Mutating a minibinder against phenylphosphate carboxylase subunit delta

The surface covered by this 71-residue minibinder centered on an exposed strand edge of phenylphosphate carboxylase subunit delta, from a Planctomycetota bacterium. The strand offered backbone hydrogen bonds and nonpolar isoleucine side chains, while the surrounding loops presented aspartates and arginines. All structures and binding effects described here were computed, and none were measured.

Target sequence: MSAENVHLVVCDVDGTLTDGVIGINDRGEEYKNFSVVDGMGIRLLMDAGIEVALLSARSCPAVDHRARGLGIRLCLTGVSRKKQHLEDLIRGQGLEPEQVCYIGDDVNDLPCLRVAGFPVAVANAHAEVRKQAAYVTSAVGGQGAVREVAELVLEARGLLKSALEKFS

Starting binder sequence: MSAIRRLRMESPNRDLVRRFAFELAERLGLPVYFGEERSGGAYIVYVDFDSDRIENVVENAIEILRELRRQ

The two are predicted to dock like this:
């Protein structure tokens, strides 16, 4: 398990930052329910110098809004070739695959899981995704899974105590 | 091999939600669930579908709502 090498955490959105439910309001607008707990986890990572990126095959304004609210600069949505985009992202950050954590839930995440040095599946992930992950969260997507990974990475890097004290 | 996803729509407007549920079921050919959210004062529709249909399901849902609002 290579959590101690992680300098970039890449998150899938639907099913990972959310529980996978696609919400449509009565005006026909798509919405997503994000966890405040995950938001804090992302802030802890970023404040500790660990970059965070979102990578989604789907385009949805709610994701862009969430990224802006959290200060995430690396928000790649509506991409059809997630593996290629992940590889380009890693290269653009000057990192090696072993420095990257990828968190996903569905079979379209498998190519990205195979690239990342620390592949993670959320608790509600497809069985094959869980099988190929180095770590499976106890929390389900949209309900603290990303927060769980954030604390795991920070602990492995020896940064968790100082990160938490900064917010206390 | 694909995951199961859920689309959910809710509104306090019972007639809108009921008509949406009917149209969605007809277009998708899938079981659509209609219910009432007791504590929220809203009506709910949801449908479960294979994740490879996500764009088709979402597009149909949006088009149905657009059509119903024009009426």
């Amino acid at each position: 398990m290579s959590a101690e090498n992680v300098h970039l955490v890449v998150c899938d959105v639907d099913g990972t930052l959310t529980d996978g439910v696609i919400g449509i309001n009565d005006r026909g607008e798509e919405y997503k329910n994000f966890s405040v707990v995950d938001g804090m986890g992302i802030r802890l990572l970023m404040d500790a110098g660990i970059e965070v990126a979102l990578l989604s095959a789907r385009s949805c304004p709610a994701v862009d809004h969430r990224a802006r609210g959290l200060g995430i600069r690396l928000c790649l949505t509506g991409v059809s070739r997630k593996k290629q985009h992940l590889e380009d992202l890693i290269r653009g950050q000057g990192l090696e695959p072993e420095q990257v954590c990828y968190i996903g839930d569905d079979v379209n995440d498998l190519p990205c899981l195979r690239v990342a040095g620390f592949p993670v599946a959320v608790a509600n992930a497809h069985a094959e995704v869980r099988k190929q992950a180095a770590y499976v969260t106890s929390a389900v997507g949209g309900q603290g899974a990303v927060r769980e990974v954030a604390e795991l990475v920070l602990e492995a890097r020896g940064l968790l105590k100082s990160a938490l004290e900064k917010f206390s | 091999m694909s995951a199961i996803r859920r689309l959910r729509m809710e509104s306090p407007n019972r007639d809108l939600v009921r008509r949406f549920a009917f149209e969605l079921a007809e277009r998708l050919g899938l079981p659509v669930y209609f219910g009432e959210e007791r504590s929220g004062g809203a009506y709910i529709v949801y449908v479960d579908f294979d994740s490879d249909r996500i764009e088709n399901v979402v597009e149909n849902a949006i088009e149905i709502l657009r059509e119903l609002r024009r009426q």

In the starting model, the binder's first strand paired with target I22 and I24, its second helix lay against target I22, R27, G28 and R58, and its N-terminal loop reached target D106, V107 and H126. Each design was made from, and compared with, the best binder so far, called the reference. Initially this was the starting binder.

1. The binder was altered by I54F/I62L in its second helix, where I54 rested on target I22 and R58, and I62 only grazed target G28. Its predicted grip was greatly loosened. F54 kept the same partners and L62 settled on target I24 and G28, but binder L65 lost contact with G28. The bulky ring may have shifted the helix, although neither mutation was tested alone.

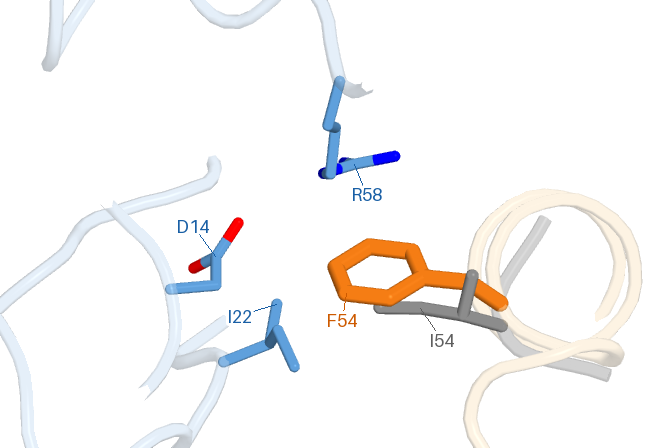
I54F, with the old side chain in gray, the new one in orange, and target D14, I22 and R58 in blue. Each close-up shows one of several predicted models, with close polar atoms joined by dashes; the discussion ignores those that don't recur across predictions.

2. R5K/L65S changed a first-strand arginine, which hydrogen-bonded to the backbone of target D14 and formed salt bridges with D105 and D106, and a second-helix leucine lying on target G28. In the model, the pair rendered the binder far less sticky. K5 kept the D105 bridge but lost D14 and D106, while S65 hydrogen-bonded to the target backbone at D26 and G28. Lysine probably could not span the same partners as arginine's branched head, though losing the leucine may also have mattered.

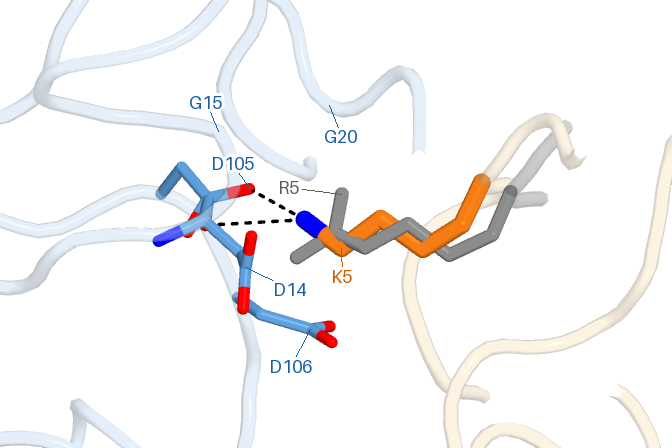
R5K among target D14, G15, G20, D105 and D106.

3. R8E reversed the charge of a strand residue whose backbone paired with target I22 and I24. All told, the variant was predicted to bind more weakly. E8 preserved the pairing and added a contact with target V21, so lost contacts did not explain the result. A negative charge may have been unwelcome near this aspartate-rich surface.

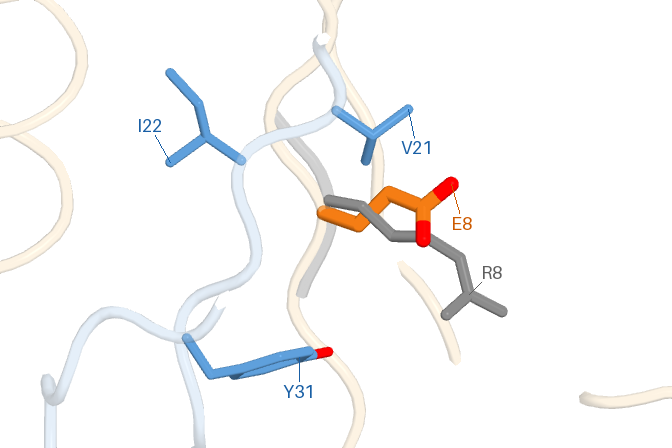
R8E beside target V21, I22 and Y31.

4. The binder was altered by E10T, at a strand position that only brushed target I24, D26 and Y31. Its computed grip stayed about as it was, and the mutation was not kept. T10 was equally peripheral, suggesting that neither side chain contributed much.

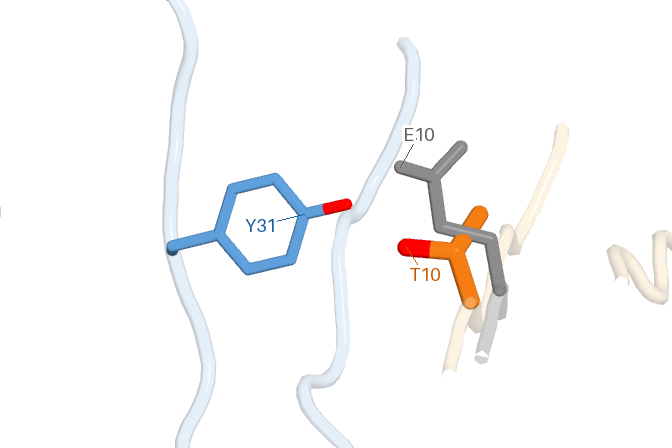
E10T near target Y31.

5. E55Y replaced a second-helix glutamate that formed a salt bridge with target R58. It left the modelled binder about as sticky as the reference and was not adopted. Y55 lay against R58 and hydrogen-bonded to the backbone of target A57, while binder R5 lost its bridge to target D106. The new contacts may have roughly repaid the lost charge pairs.

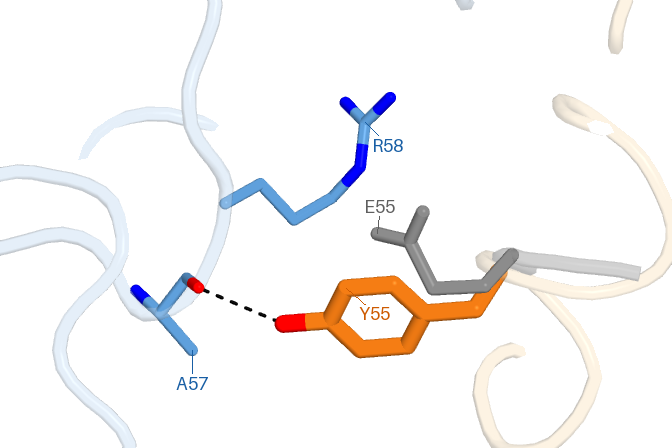
E55Y with target A57 and R58.

6. L7A shortened a strand residue that sat against target I24. Overall, the variant was expected to bind more weakly. A7 merely skimmed target I22, and binder M9 also came away from I24. A methyl group was probably too small to cover this nonpolar patch.

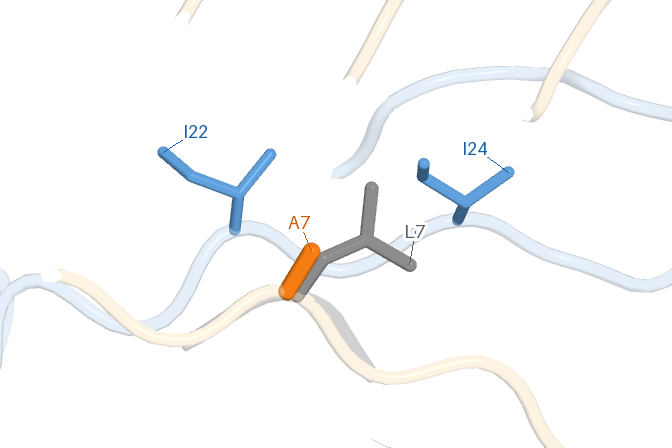
L7A opposite target I22 and I24.

7. The binder was altered by L7F/R69M, replacing the same leucine on target I24 and a second-helix arginine that touched target R27 despite their like charges. Its predicted grip was loosened. F7 reached both target I22 and I24, but M69 made almost no contact, and binder R5, M9 and L16 lost contacts with target D106, I24 and D26, respectively. The ring may have displaced its neighbors, or R69 may have been more useful than its charge suggested.

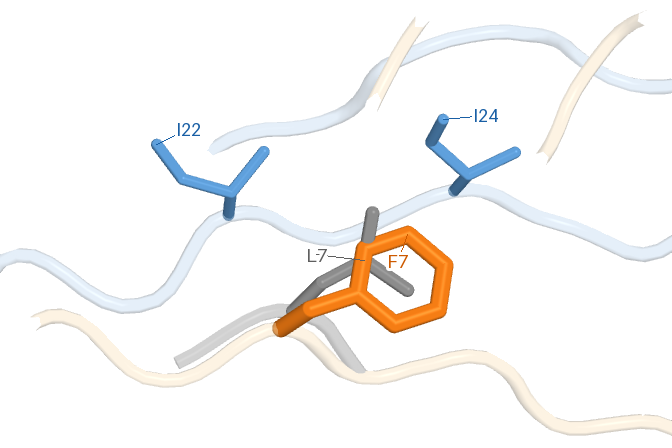
L7F opposite target I22 and I24.

8. S11E replaced a small strand residue that nestled against target D26 and hydrogen-bonded to it. In the prediction, this made the binder much less sticky. E11 bonded to the backbone of D26 but brought its own carboxylate close to that of the aspartate. Exchanging a hydroxyl partner for a repelling charge was the likely cost.

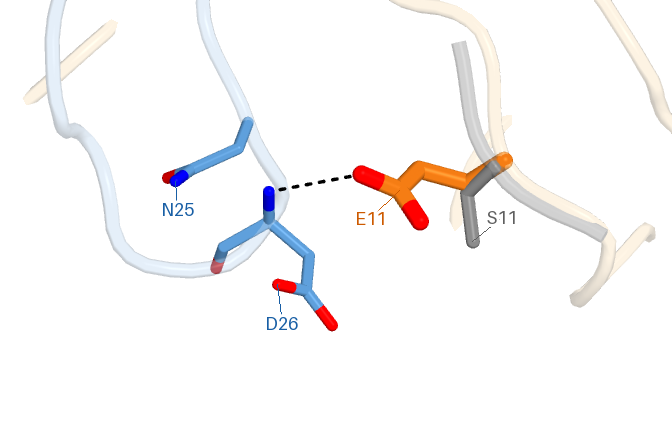
S11E beside target N25 and D26.

9. R6Y/L7M changed adjacent strand residues: R6 touched target V21 and paired through its backbone with I22, while L7 covered target I24. Taken together, the mutations gave far weaker predicted binding. Y6 and M7 retained all those partners, so the contacts offered no explanation, and the loss could not be assigned to either mutation.

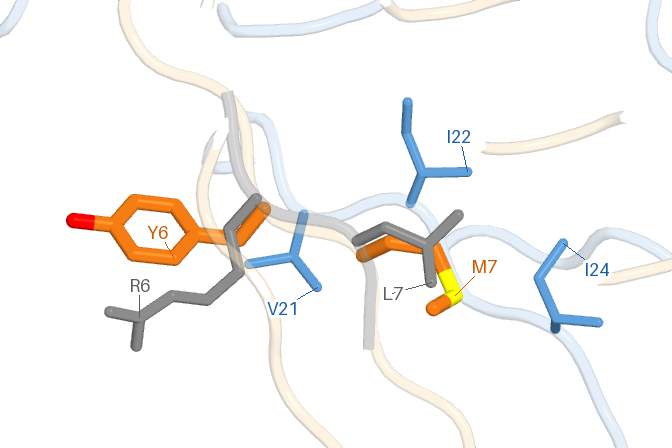
R6Y/L7M along target V21, I22 and I24.

10. The binder was altered by L16I/V58A. L16, in the first helix, leaned on target D26, while V58, in the second, lay at the fringe of target I22, I24, E30 and R58. The computed grip slackened greatly. I16 hardly reached D26 and A58 remained marginal, while binder R5 and I54 lost their packing on target G20 and R58, respectively. Such scattered losses suggested that one or both original residues helped position the binding face.

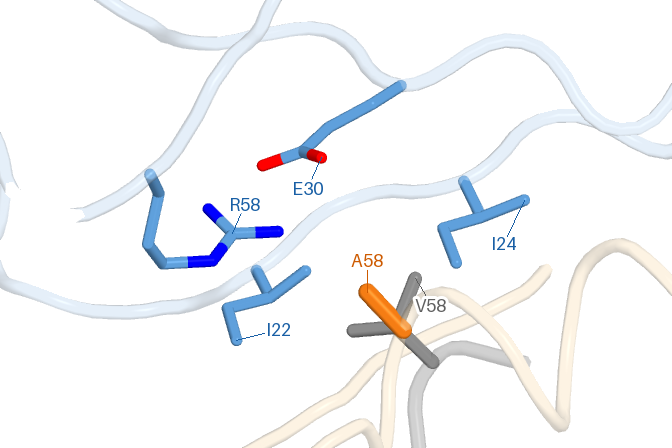
Binder V58A near target I22, I24, E30 and R58.

11. S11M removed the serine hydroxyl at the position that hydrogen-bonded to target D26. In the model, it rendered the binder less sticky. M11 scarcely met D26, and binder M9 and L16 withdrew from it too, although new hydrogen bonds formed elsewhere with target I24 and Y31. Together with S11E, this suggested that the site suited a small polar side chain better than a long one, charged or not.

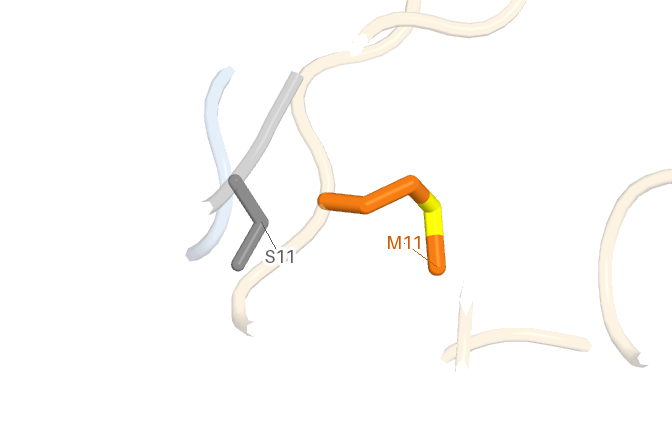
S11M with the old binder laid onto the new pose and no target residue close enough to be drawn.

12. I54E put a charge in place of the isoleucine resting on target I22 and R58. On balance, the variant was predicted to bind more weakly. E54 kept both contacts and gained a salt bridge with R58, but it also approached target D14. Repulsion from that aspartate, and the cost of holding a charge against nonpolar I22, probably outweighed the bridge.

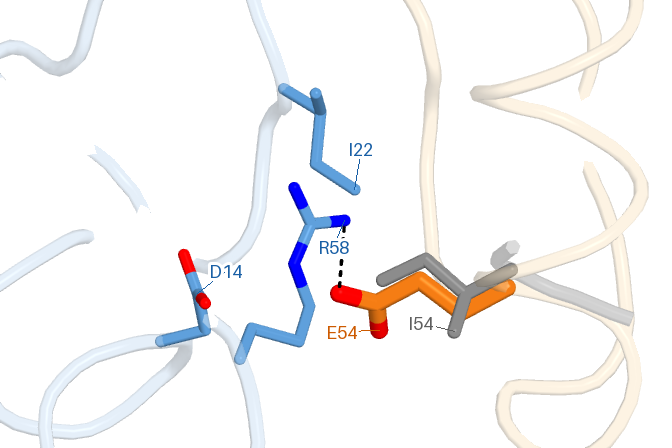
I54E among target D14, I22 and R58.

13. The binder was altered by I62K, where the isoleucine only grazed target G28. Its expected grip was essentially unchanged, and the starting binder remained the reference. K62 hovered at the edge of target I24, G28 and E30 without forming a salt bridge. In this pose, there was apparently little contact to lose.

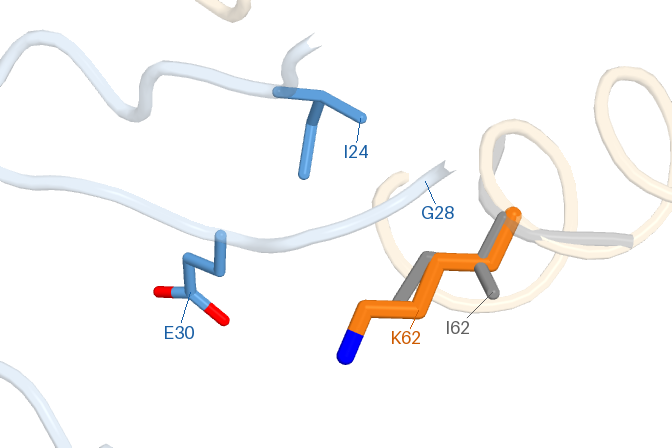
I62K near target I24, G28 and E30.

14. L65F enlarged the helix residue lying on target G28. In the prediction, it made the binder less sticky. F65 spread across target D26, R27 and G28, so wider contact did not in itself help. A rigid aromatic ring may have fitted poorly against this polar turn.

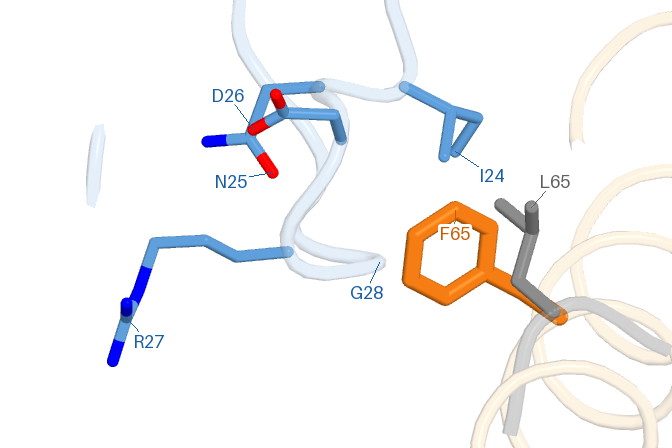
L65F beside target I24, N25, D26, R27 and G28.

15. M1S/L65V shortened two side chains. M1 had touched target V107 and made a backbone hydrogen bond to H126, and L65 had rested on target G28. All told, the variant was predicted to bind more strongly, and it became the reference. S1 kept the H126 bond but left V107, while V65 fitted against target D26, R27 and G28. Binder I62 now packed against target I24 and G28, and R69 bonded to the D26 backbone, although R5 lost its bridge to target D106. The compact valine may have let the helix settle closer, but its effect was not separated from that of M1S.

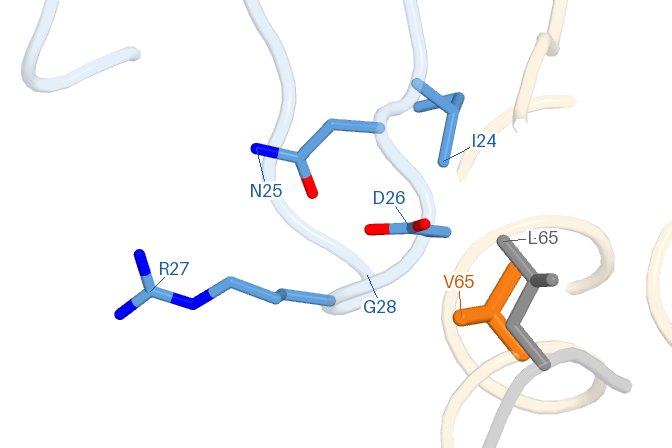
L65V beside target I24, N25, D26, R27 and G28.

16. The new reference was altered by I62H, replacing the isoleucine now seated on target I24 and G28. Its predicted grip was greatly loosened. H62 traded that packing for a hydrogen bond to the G28 backbone, and binder M9 and V65 lost contact with target I24 and D26, respectively. Lysine had been tolerated here when the position was barely engaged, so the penalty may have reflected the closer fit, the shape of the histidine ring, or both.

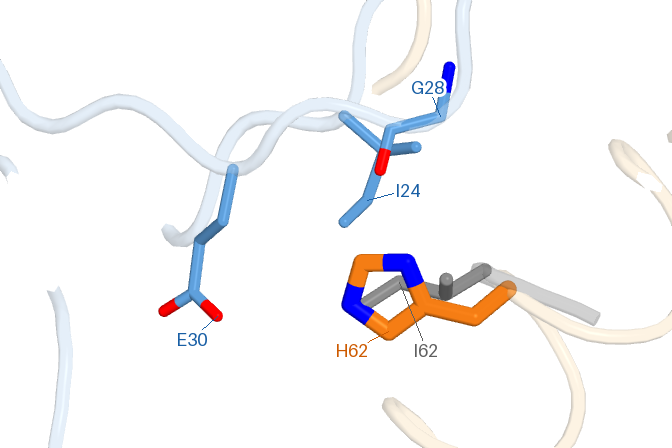
I62H near target I24, G28 and E30.

17. A3V enlarged an N-terminal loop residue that, in the reference, only brushed target D106 and H126. In the model, it rendered the binder stickier, and it was carried forward with M1S/L65V. V3 pressed against both residues and restored a backbone hydrogen bond to D106 seen in the starting binder. Binder R5 gained packing on target D14, while R6 left target V21. The added methyl groups probably filled spare room and steadied the loop.

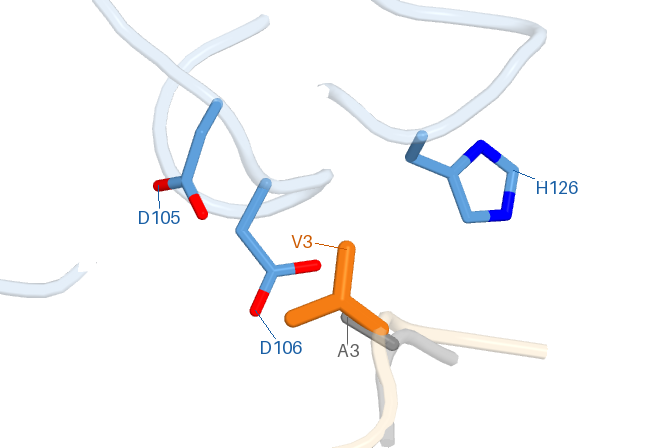
A3V with target D105, D106 and H126.

18. S1N/R8K changed two residues that made backbone hydrogen bonds, S1 to target H126 and R8 to target I22 and I24. Overall, the variant was computed to bind much as the reference did, and it was not kept. N1 and K8 preserved those bonds, consistent with contacts that depended little on the side chain. Unlike R8E, R8K also conserved the positive charge.

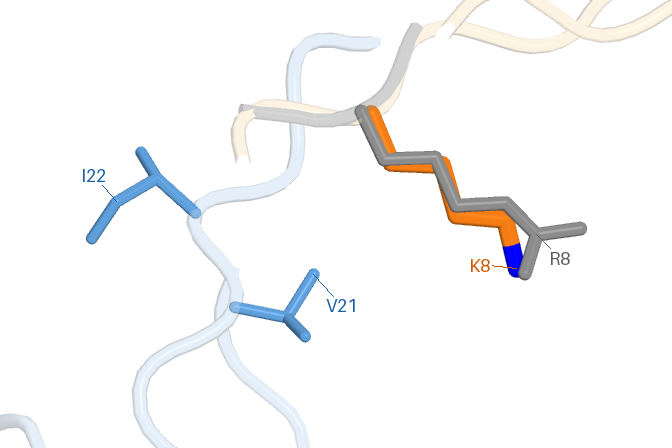
R8K beside target V21 and I22.

The best binder overall was design 17, carrying M1S/A3V/L65V. It was predicted to bind far better than the starting binder, and its interface was modelled with confidence.

Final binder sequence: SSVIRRLRMESPNRDLVRRFAFELAERLGLPVYFGEERSGGAYIVYVDFDSDRIENVVENAIEIVRELRRQ

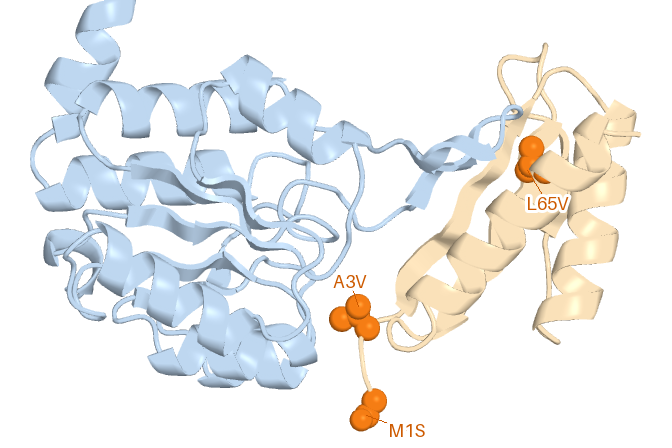
The final complex, with the target in pale blue, the binder in pale orange, and the side chains changed by M1S/A3V/L65V as orange spheres.

The predictions favored a binder whose first strand paired with target I22 and I24 through the backbone of positions 6 and 8. Along that strand, they favored leucine at 7 to cover target I24 and a small hydrogen-bonding serine at 11 to meet target D26. Arginine at 5, facing target D14 and D105, also appeared worth keeping, as did binder R6, L16, V58 and R69, although each was changed only alongside another residue. Around the strand, the preferred side chains were moderately sized and aliphatic: valine at 3 against target D106 and H126, isoleucine at 54 against target I22 and R58, isoleucine at 62 against target I24 and G28, and, in combination with serine at 1, valine at 65 against the target's D26 to G28 turn.

Binder positions 1, 10 and 55 appeared more forgiving. The predictions disfavored glutamate at 8, 11 or 54, methionine at 11, alanine at 7, histidine at 62 and phenylalanine at 65. In general, they favored compact side chains that fitted this surface without bringing extra negative charge close to its aspartates.